# A nanobody against a dienelactone hydrolase domain

The surface in question, on a dienelactone hydrolase domain-containing protein from Gammaproteobacteria, consists of a short helical stretch and several neighbouring loops. It mixes acidic and polar side chains with a tyrosine, histidines and small hydrophobic residues.

Target: MHYLLVADIFGRTKALENIAAELTTITTTSVTTVDIIDPYQAQMLDFNNEADAYAYFTTEVGLAAYTEQLLQRLLMQTTPVTLIGFSVGAAAVWQLSSHKQLTKVVAATCFYGSQIRYHLDIQPAFPLQLIFPAQEPHFSVSELIRQLAGRANVSIQQVKYLHGFMNRHSDNYDAASCRSFIKELSNE

Starting nanobody: QVQLVESGGGLVQAGDSLTLSCAASGRIFSGFDMGWFRQHPGKEREFVASIDMSGGSTYYADSVKGRFTISRDDVKNMVYLQMNSLKPEDTAVYYCAAIIPFGSRSSVSSVAYWGQGTQVTVSS

Co-folded model of the target and the binder:
């Protein structure tokens, strides 16, 4: 089994590497490997807060370029892969989920992809779970869920946590929920 | 590199109107919600108003609702704050702000870029 973690605006961090390590399983009968793609060419930029990370992402990369980077990586994929995207990484996964040439992507989980609200014309070609926070300060999560409900391949879960709850570098990090979701992803 | 430049501040009398303007670079304008915060003497900065980067939804602090109007011009990359029925309590330095579109719009921690500020003084 192969997972690809698609980083949020913080990019590659020790926290994300720890998640990848917790998902990694190598036994005599089972191998689960995990790779990371991030918007900053694997550079650890160590942002102090979400505003600085977002400003850097927006000015130096942008969602369109990040999505294109993910597309190029996935077109080179030769074995089945499951995607796990966070924030802008979740939005990139969502945008590519209707791409017919990505025949190796077998499933995805998208955590708090707030920019998905700008791409409601997507119909995923593979099973995709959307995990939304309790609320977002700039839009109604319940209305977004209503607009996304009933789509083939799409399952939706709203949790009691806030945007960024899976990332230790986020102000909204929730250690118990992060551990719970890692365990859930490991059992798939 | 990245600039927000305010203008339009000044000294006015209670009941007067004033329009603040903020010029932003196109990269900031297209990637952020825009807003205004203000800082009274000896106080922390407080939220005044914001306008979303798409859809144009507007939000206001209770203290200015009904009196202030925020707007944006996406062609000129300008944000405006129309301030009507000004009160002495509105006296503050007003800051243009580029706000991340998924943080709390009323929190200073959600502001990625600040302008230099423009003084508004309302005499009684």
């Amino acid at each position: 089994m192969h997972y690809l973690l698609v980083a949020d605006i913080f990019g590659r961090t020790k926290a994300l590497e720890n998640i990848a390590a917790e998902l990694t399983t190598i036994t005599t009968t089972s191998v689960t490997t995990v790779d990371i793609i991030d918007p900053y060419q694997a550079q650890m930029l160590d942002f102090n807060n979400e505003a600085d990370a977002y400003a850097y992402f927006t000015t130096e990369v942008g969602l369109a370029a990040y999505t294109e980077q993910l597309l190029q990586r996935l077109l080179m994929q030769t074995t089945p892969v499951t995607l796990i995207g966070f924030s802008v990484g979740a939005a990139a996964v969502w945008q590519l989920s209707s791409h017919k040439q990505l025949t190796k992507v077998v499933a995805a989980t998208c955590f708090y992809g707030s920019q998905i609200r700008y791409h409601l014309d997507i119909q995923p070609a593979f099973p995709l779970q959307l995990i939304f926070p309790a609320q977002e300060p700039h839009f109604s999560v319940s209305e977004l869920i209503r607009q996304l409900a009933g789509r083939a391949n799409v399952s939706i879960q709203q949790v009691k946590y806030l945007h960024g709850f899976m990332n230790r570098h986020s102000d909204n990090y929730d250690a118990a929920s992060c551990r719970s979701f890692i365990k859930e992803l490991s059992n798939e | 590199q990245v600039q927000l430049v305010e203008s339009g501040g000044g000294l006015v009398q209670a009941g007067d109107s004033l329009t603040l303007s903020c010029a932003a670079s196109g990269r900031i304008f297209s990637g952020f919600d825009m807003g205004w915060f203000r800082q009274h003497p000896g106080k922390e900065r407080e939220f005044v108003a914001s306008i979303d980067m798409s859809g144009g939804s507007t939000y206001y602090a209770d203290s200015v609702k009904g009196r202030f109007t925020i707007s944006r011009d996406d062609v000129k990359n300008m944000v405006y704050l129309q301030m009507n029925s000004l009160k002495p309590e509105d006296t503050a330095v007003y800051y243009c702000a580029a706000i991340i579109p998924f943080g709390s719009r009323s929190s200073v921690s959600s502001v990625a870029y600040w302008g230099q500020g423009t003084q508004v003084t309302v005499s009684s």

The helical stretch runs from E50 to T59, and the loops contribute Q135 to H138, L162, H163, D171 and N172. Numbering is sequential along each chain, not an antibody scheme. All structures and changes in binding were computed from modelled interfaces, not measured. Each mutant was made from, and compared with, the best design so far, called the baseline.

## CDR1 and CDR3 at the helix and its surroundings

The first substitution was G31M in CDR1. The starting design had no reliable pose, so no contacts could be assigned to the glycine. The mutant ranked better and became the baseline. M31 made a backbone hydrogen bond to target Y54 and packed against target T58, suggesting that its flexible, nonpolar side chain helped anchor CDR1 on the helix.

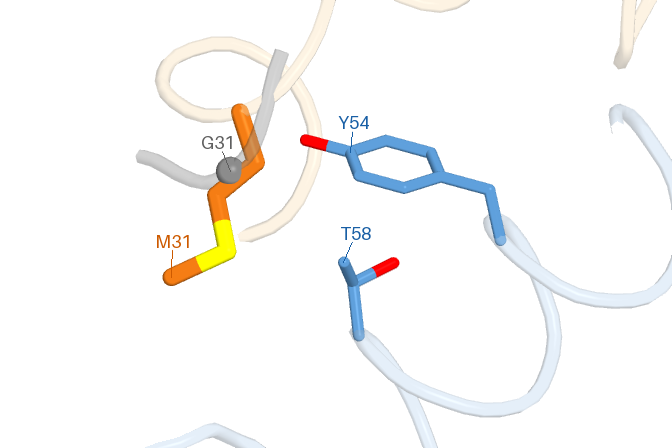
G31M beside target Y54 and T58, with the old side chain in gray, the new one in orange and target residues in blue. Dashes in these pictures mark polar contacts in a single prediction; the text goes by what most predictions agree on, which may be fewer bonds.

P101F replaced a CDR3 proline that rested against target Y54 and hydrogen-bonded through its backbone to target H138. Predicted affinity decreased sharply, and proline stayed. The mutant could not be placed with confidence; phenylalanine may have been too bulky, or the loop may have needed proline's rigidity.

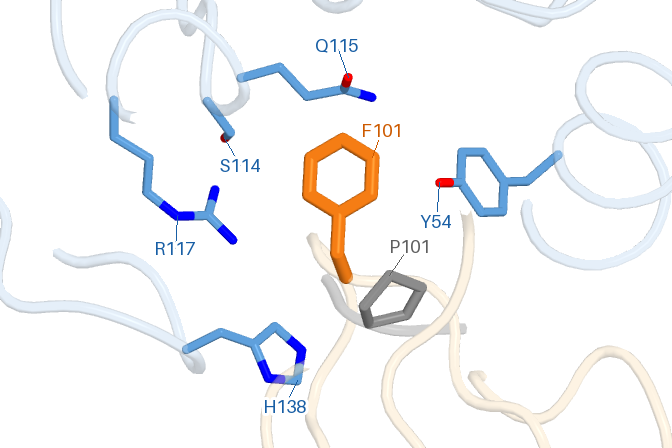
P101F with target Y54, S114, Q115, R117 and H138.

A112G removed a CDR3 methyl group that lay against target A51. This mutant outperformed the baseline in silico by a wide margin and replaced it. G112 only grazed target N49 and A51, but the interface shifted. Binder R27 gained a salt bridge to target E60, while binder I28 and M31 packed against target A55 and T59, respectively. Binder I100, R105 and Y113 lost their respective contacts with target Y54, H138 and A55. The extra room or flexibility probably let the nanobody settle differently on the helix.

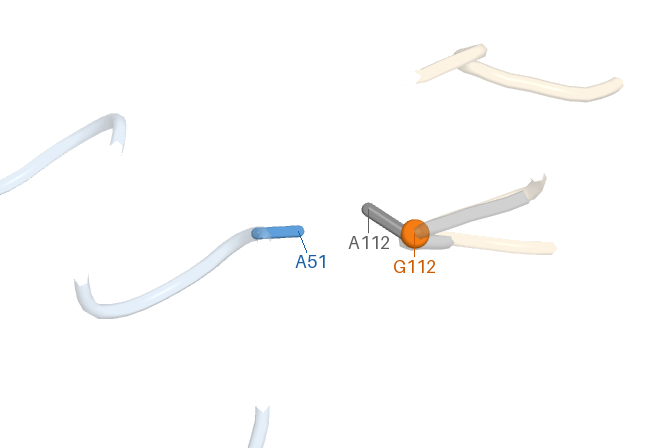
A112G near target A51, with the old binder laid onto the new pose.

S104D put a negative charge on a CDR3 position where serine had no consistent target contact. It ranked far worse and was dropped. No dependable pose emerged, so the contacts offered no explanation.

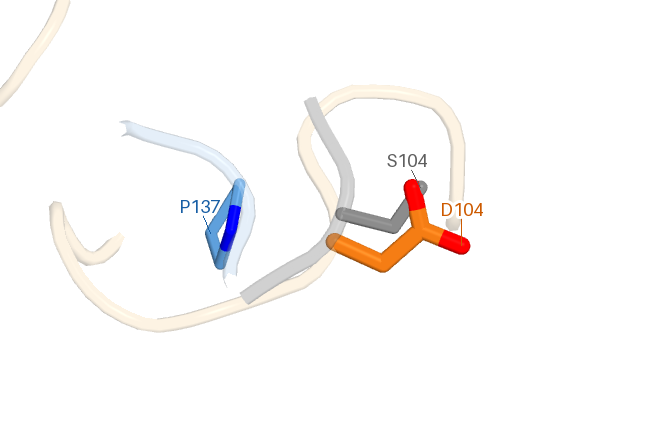
S104D with target P137.

G112H placed a ring where the binder's glycine just brushed target N49 and A51. The mutant underperformed badly in silico, leaving G112 in place. Its pose was uncertain, but the order of glycine, then alanine, then histidine suggested little room for a side chain here.

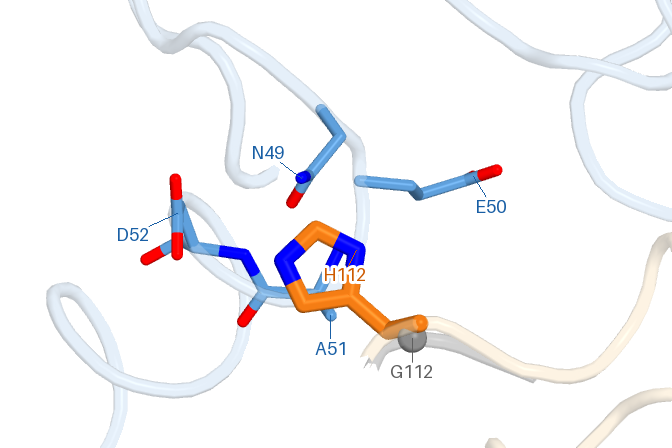
G112H laid onto the earlier design's pose, with target N49, E50, A51 and D52.

Next came I100L, at a CDR3 isoleucine that packed against target E50 and A51. Predicted affinity increased greatly, and the mutant became the baseline. Leucine kept those contacts and also reached target Y54. Binder D33 now packed against target H138, binder R105 against target P137, and the backbone of binder G103 hydrogen-bonded to target E136, although the R27 salt bridge and I28 packing disappeared. Moving the branch point away from the backbone may have let CDR3 fit both the helix and the adjacent loop.

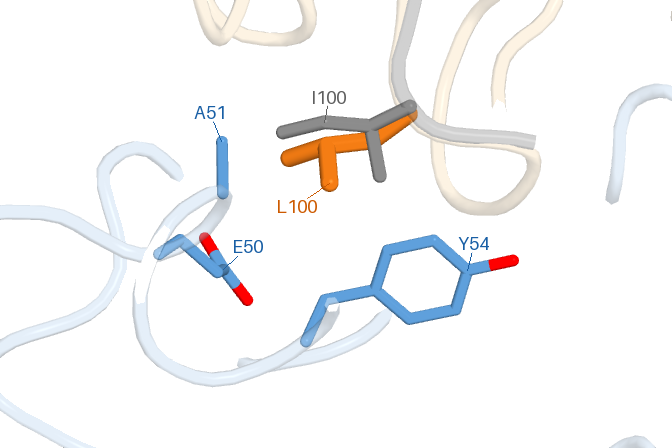
I100L with target E50, A51 and Y54.

L100K exchanged that leucine, in contact with target E50, A51 and Y54, for a positively charged residue. The ranking was essentially unchanged, so leucine was kept. Lysine still packed against E50 and A51 and formed salt bridges to target E50 and D171, but no longer packed on Y54. Charge pairing appeared to compensate for the lost packing.

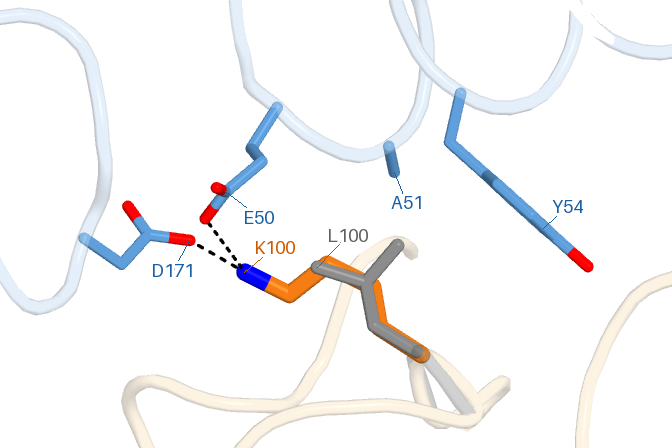
L100K with target E50, A51, Y54 and D171.

## Around target P137, H138 and the helix face

R105G removed a CDR3 arginine that lay against target P137 and hydrogen-bonded to its backbone. The mutant ranked much worse and was discarded. It had no reliable pose, plausibly because glycine supplied neither the long side chain nor its hydrogen-bond donors, and also loosened the loop.

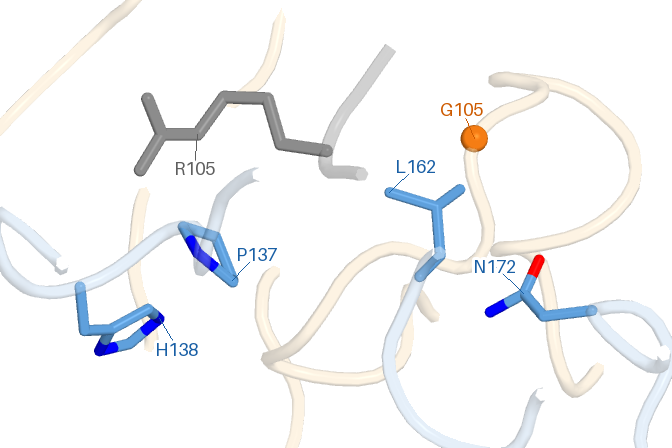
R105G laid onto the earlier design's pose, with target P137, H138, L162 and N172.

In CDR1, F32L changed a phenylalanine that sat against target A51 and Y54. A large decrease in predicted affinity followed, and F32 was retained. The mutant's placement was uncertain. Leucine is also hydrophobic, so the size or flat shape of the ring probably mattered, either against the helix or in supporting CDR1.

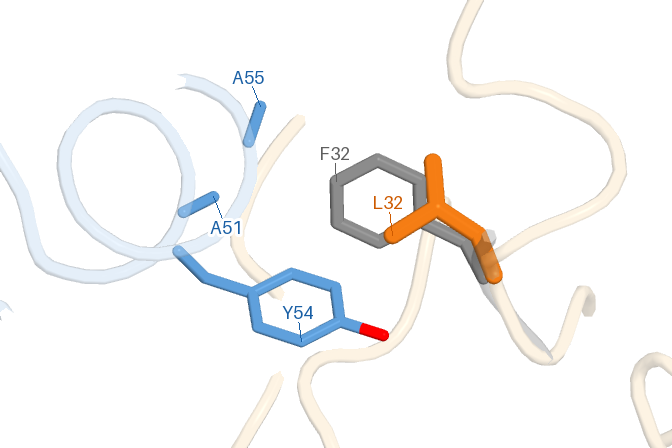
F32L laid onto the earlier design's pose, with target A51, Y54 and A55.

D52N neutralized the binder's D52, a CDR2 residue in marginal contact with target H138. It underperformed in silico and was not kept. Asparagine actually packed against H138, so the contacts did not explain the decline; the negative charge may have been useful near that histidine or within the nanobody.

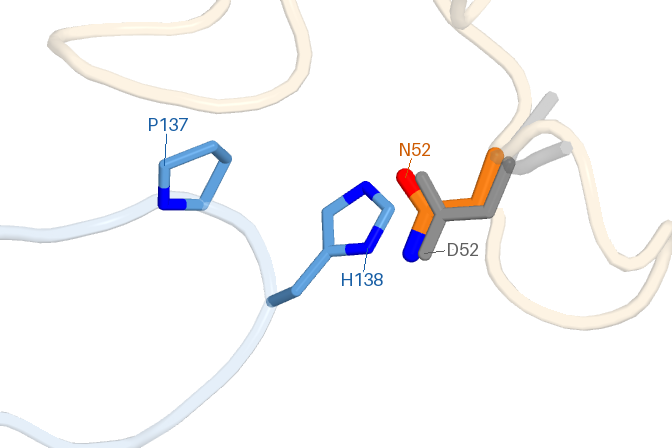
Binder substitution D52N with target P137 and H138.

Y113D replaced a CDR3 tyrosine that packed against target A51 and hydrogen-bonded to both the backbone and side chain of the target's D52. This mutant ranked far below the baseline, which stood. No confident pose remained. Aspartate likely lacked the reach and packing surface of tyrosine, and brought a negative charge toward an already acidic patch.

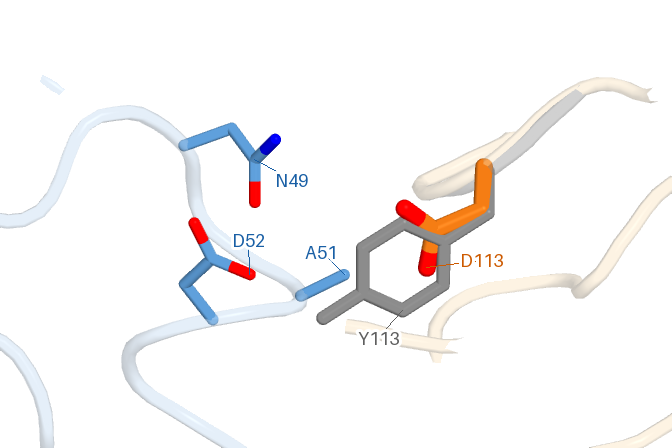
Y113D laid onto the earlier design's pose, with target N49, A51 and D52.

## The middle of CDR3 and the target loops

S104D was tried again, now on a baseline carrying L100, in which the serine lightly touched target Q135 and L162. This time predicted affinity increased, and the substitution was carried forward. D104 packed against both residues, while binder M53 lost its packing on target H138. Only I100L separated this background from the earlier one, so leucine had probably positioned the loop where aspartate could fit. A substitution's effect can reverse after a single nearby change.

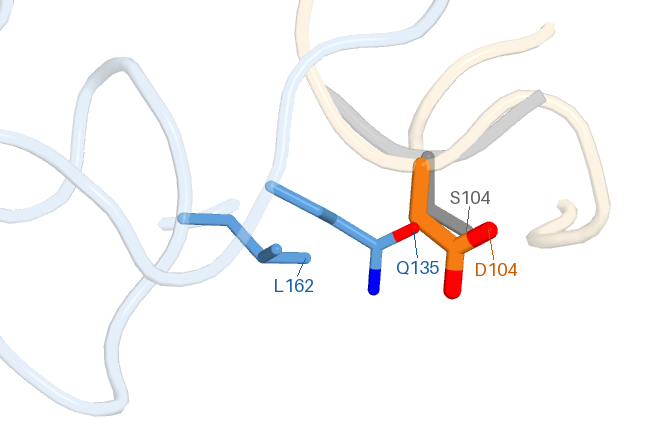
S104D with target Q135 and L162.

D104E lengthened the binder side chain packed against target Q135 and L162 by a methylene group. It ranked far worse, so aspartate stayed. Glutamate hydrogen-bonded to Q135 in place of that packing, and binder P101 gained a backbone hydrogen bond to target H138. However, the bonds from binder G103 to target E136 and from binder S109 to target N172 were lost. With the charge unchanged, the extra length had probably displaced the loop.

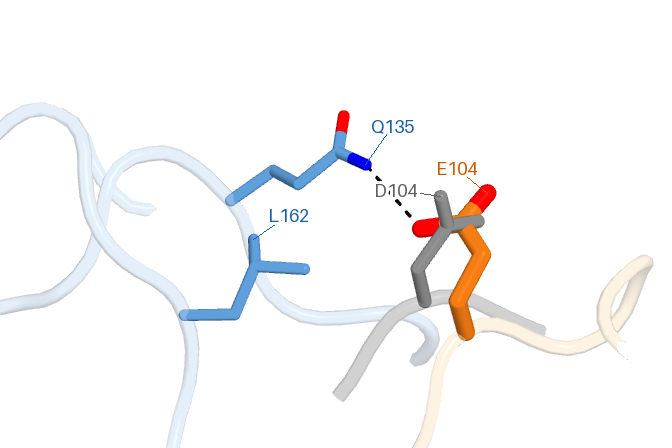
D104E with target Q135 and L162.

D104G instead removed the side chain that rested on target Q135 and L162. The mutant strongly underperformed in silico and was set aside. Glycine only skimmed target Q135, L162 and N172, and binder S109 again lost its bond to N172. Taken with serine and glutamate, this suggested that aspartate's size suited the space in this pose.

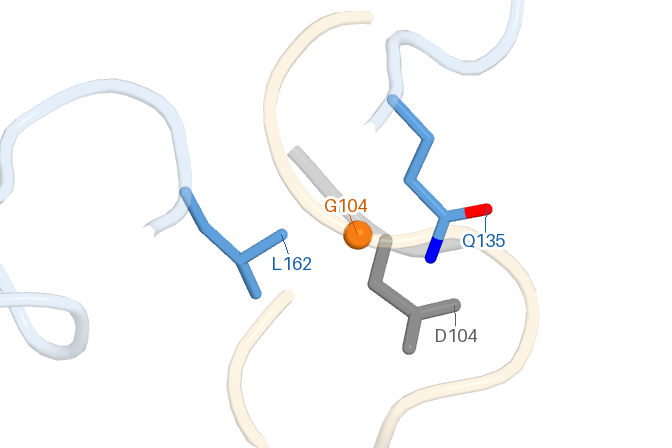
D104G with target Q135 and L162.

R105K kept the positive charge of the binder arginine that packed on target P137 and bonded to its backbone. Predicted affinity decreased steeply, and arginine was retained. Lysine still packed on P137 but hydrogen-bonded to target H138 instead, as did the backbone of binder P101. Binder D33, G103 and D104 lost their respective contacts with target H138, E136 and Q135. Charge alone seemed insufficient; arginine's reach and guanidinium geometry may have held this region in register.

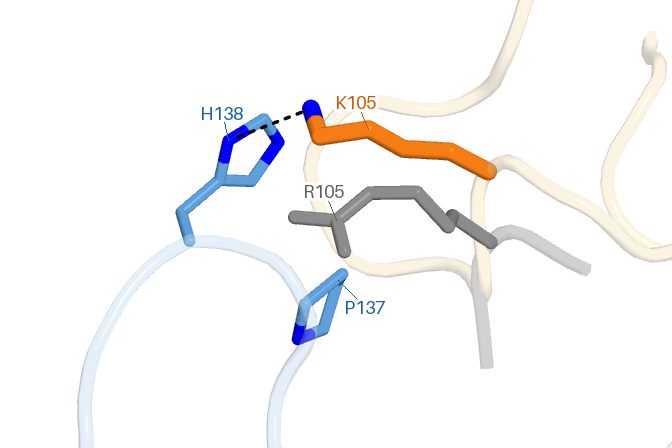
R105K with target P137 and H138.

## CDR1 on the helix

M31G restored the original glycine where the binder's methionine packed along target Y54, A55, T58 and T59 and made a backbone hydrogen bond to Y54. The mutant ranked much worse, and M31 remained. Glycine preserved the hydrogen bond but none of the packing, pointing to the side chain as the source of methionine's advantage.

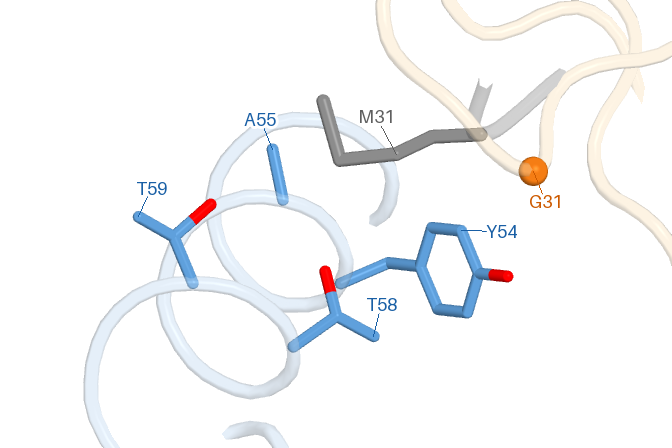
M31G with target Y54, A55, T58 and T59.

## What this surface wants from a binder

The best design carried G31M, I100L, S104D and A112G. It ranked far better than the start and had a confidently predicted interface.

Final nanobody: QVQLVESGGGLVQAGDSLTLSCAASGRIFSMFDMGWFRQHPGKEREFVASIDMSGGSTYYADSVKGRFTISRDDVKNMVYLQMNSLKPEDTAVYYCAAILPFGDRSSVSSVGYWGQGTQVTVSS

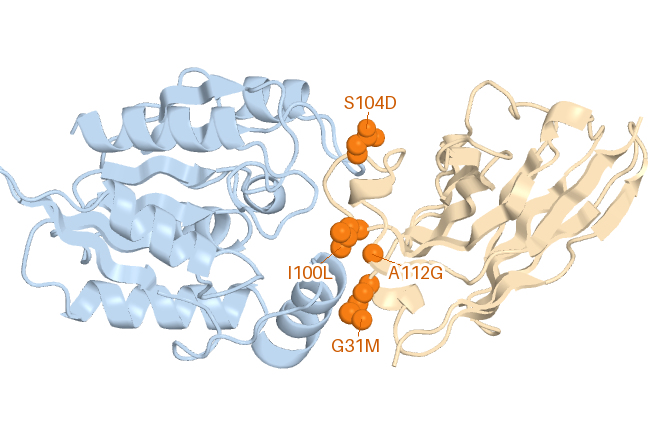
The final complex, with the target in pale blue, the binder in pale orange and side chains that differ from the start as orange spheres.

On the helix, the predictions favor nonpolar coverage of target A51, Y54, A55, T58 and T59, supplied by binder M31, F32, L100 and P101. Lysine was an equal alternative at binder position 100, where it could reach target E50 and D171. Binder Y113 suited the edge by combining packing with hydrogen bonds to target D52, and neighbouring position 112 did best with no side chain. Binder F102 also packed against target E50, Y54 and H163, but was never varied.

At the loops, the predictions favor precise geometry: arginine at binder position 105 against target P137, aspartate at 104 against target Q135 and L162 once L100 is present, and aspartate over asparagine at binder position 52. Hydrogen bonds from binder D33, G103 and S109 to target H138, E136 and N172, respectively, completed the modelled interface.

The predictions argue against bulky rings at binder positions 101 and 112, aspartate at 113, and glycine at 31, 104 or 105. They also warn against assuming that similar residues are interchangeable, since F32L, D104E and R105K each caused a large loss of predicted affinity.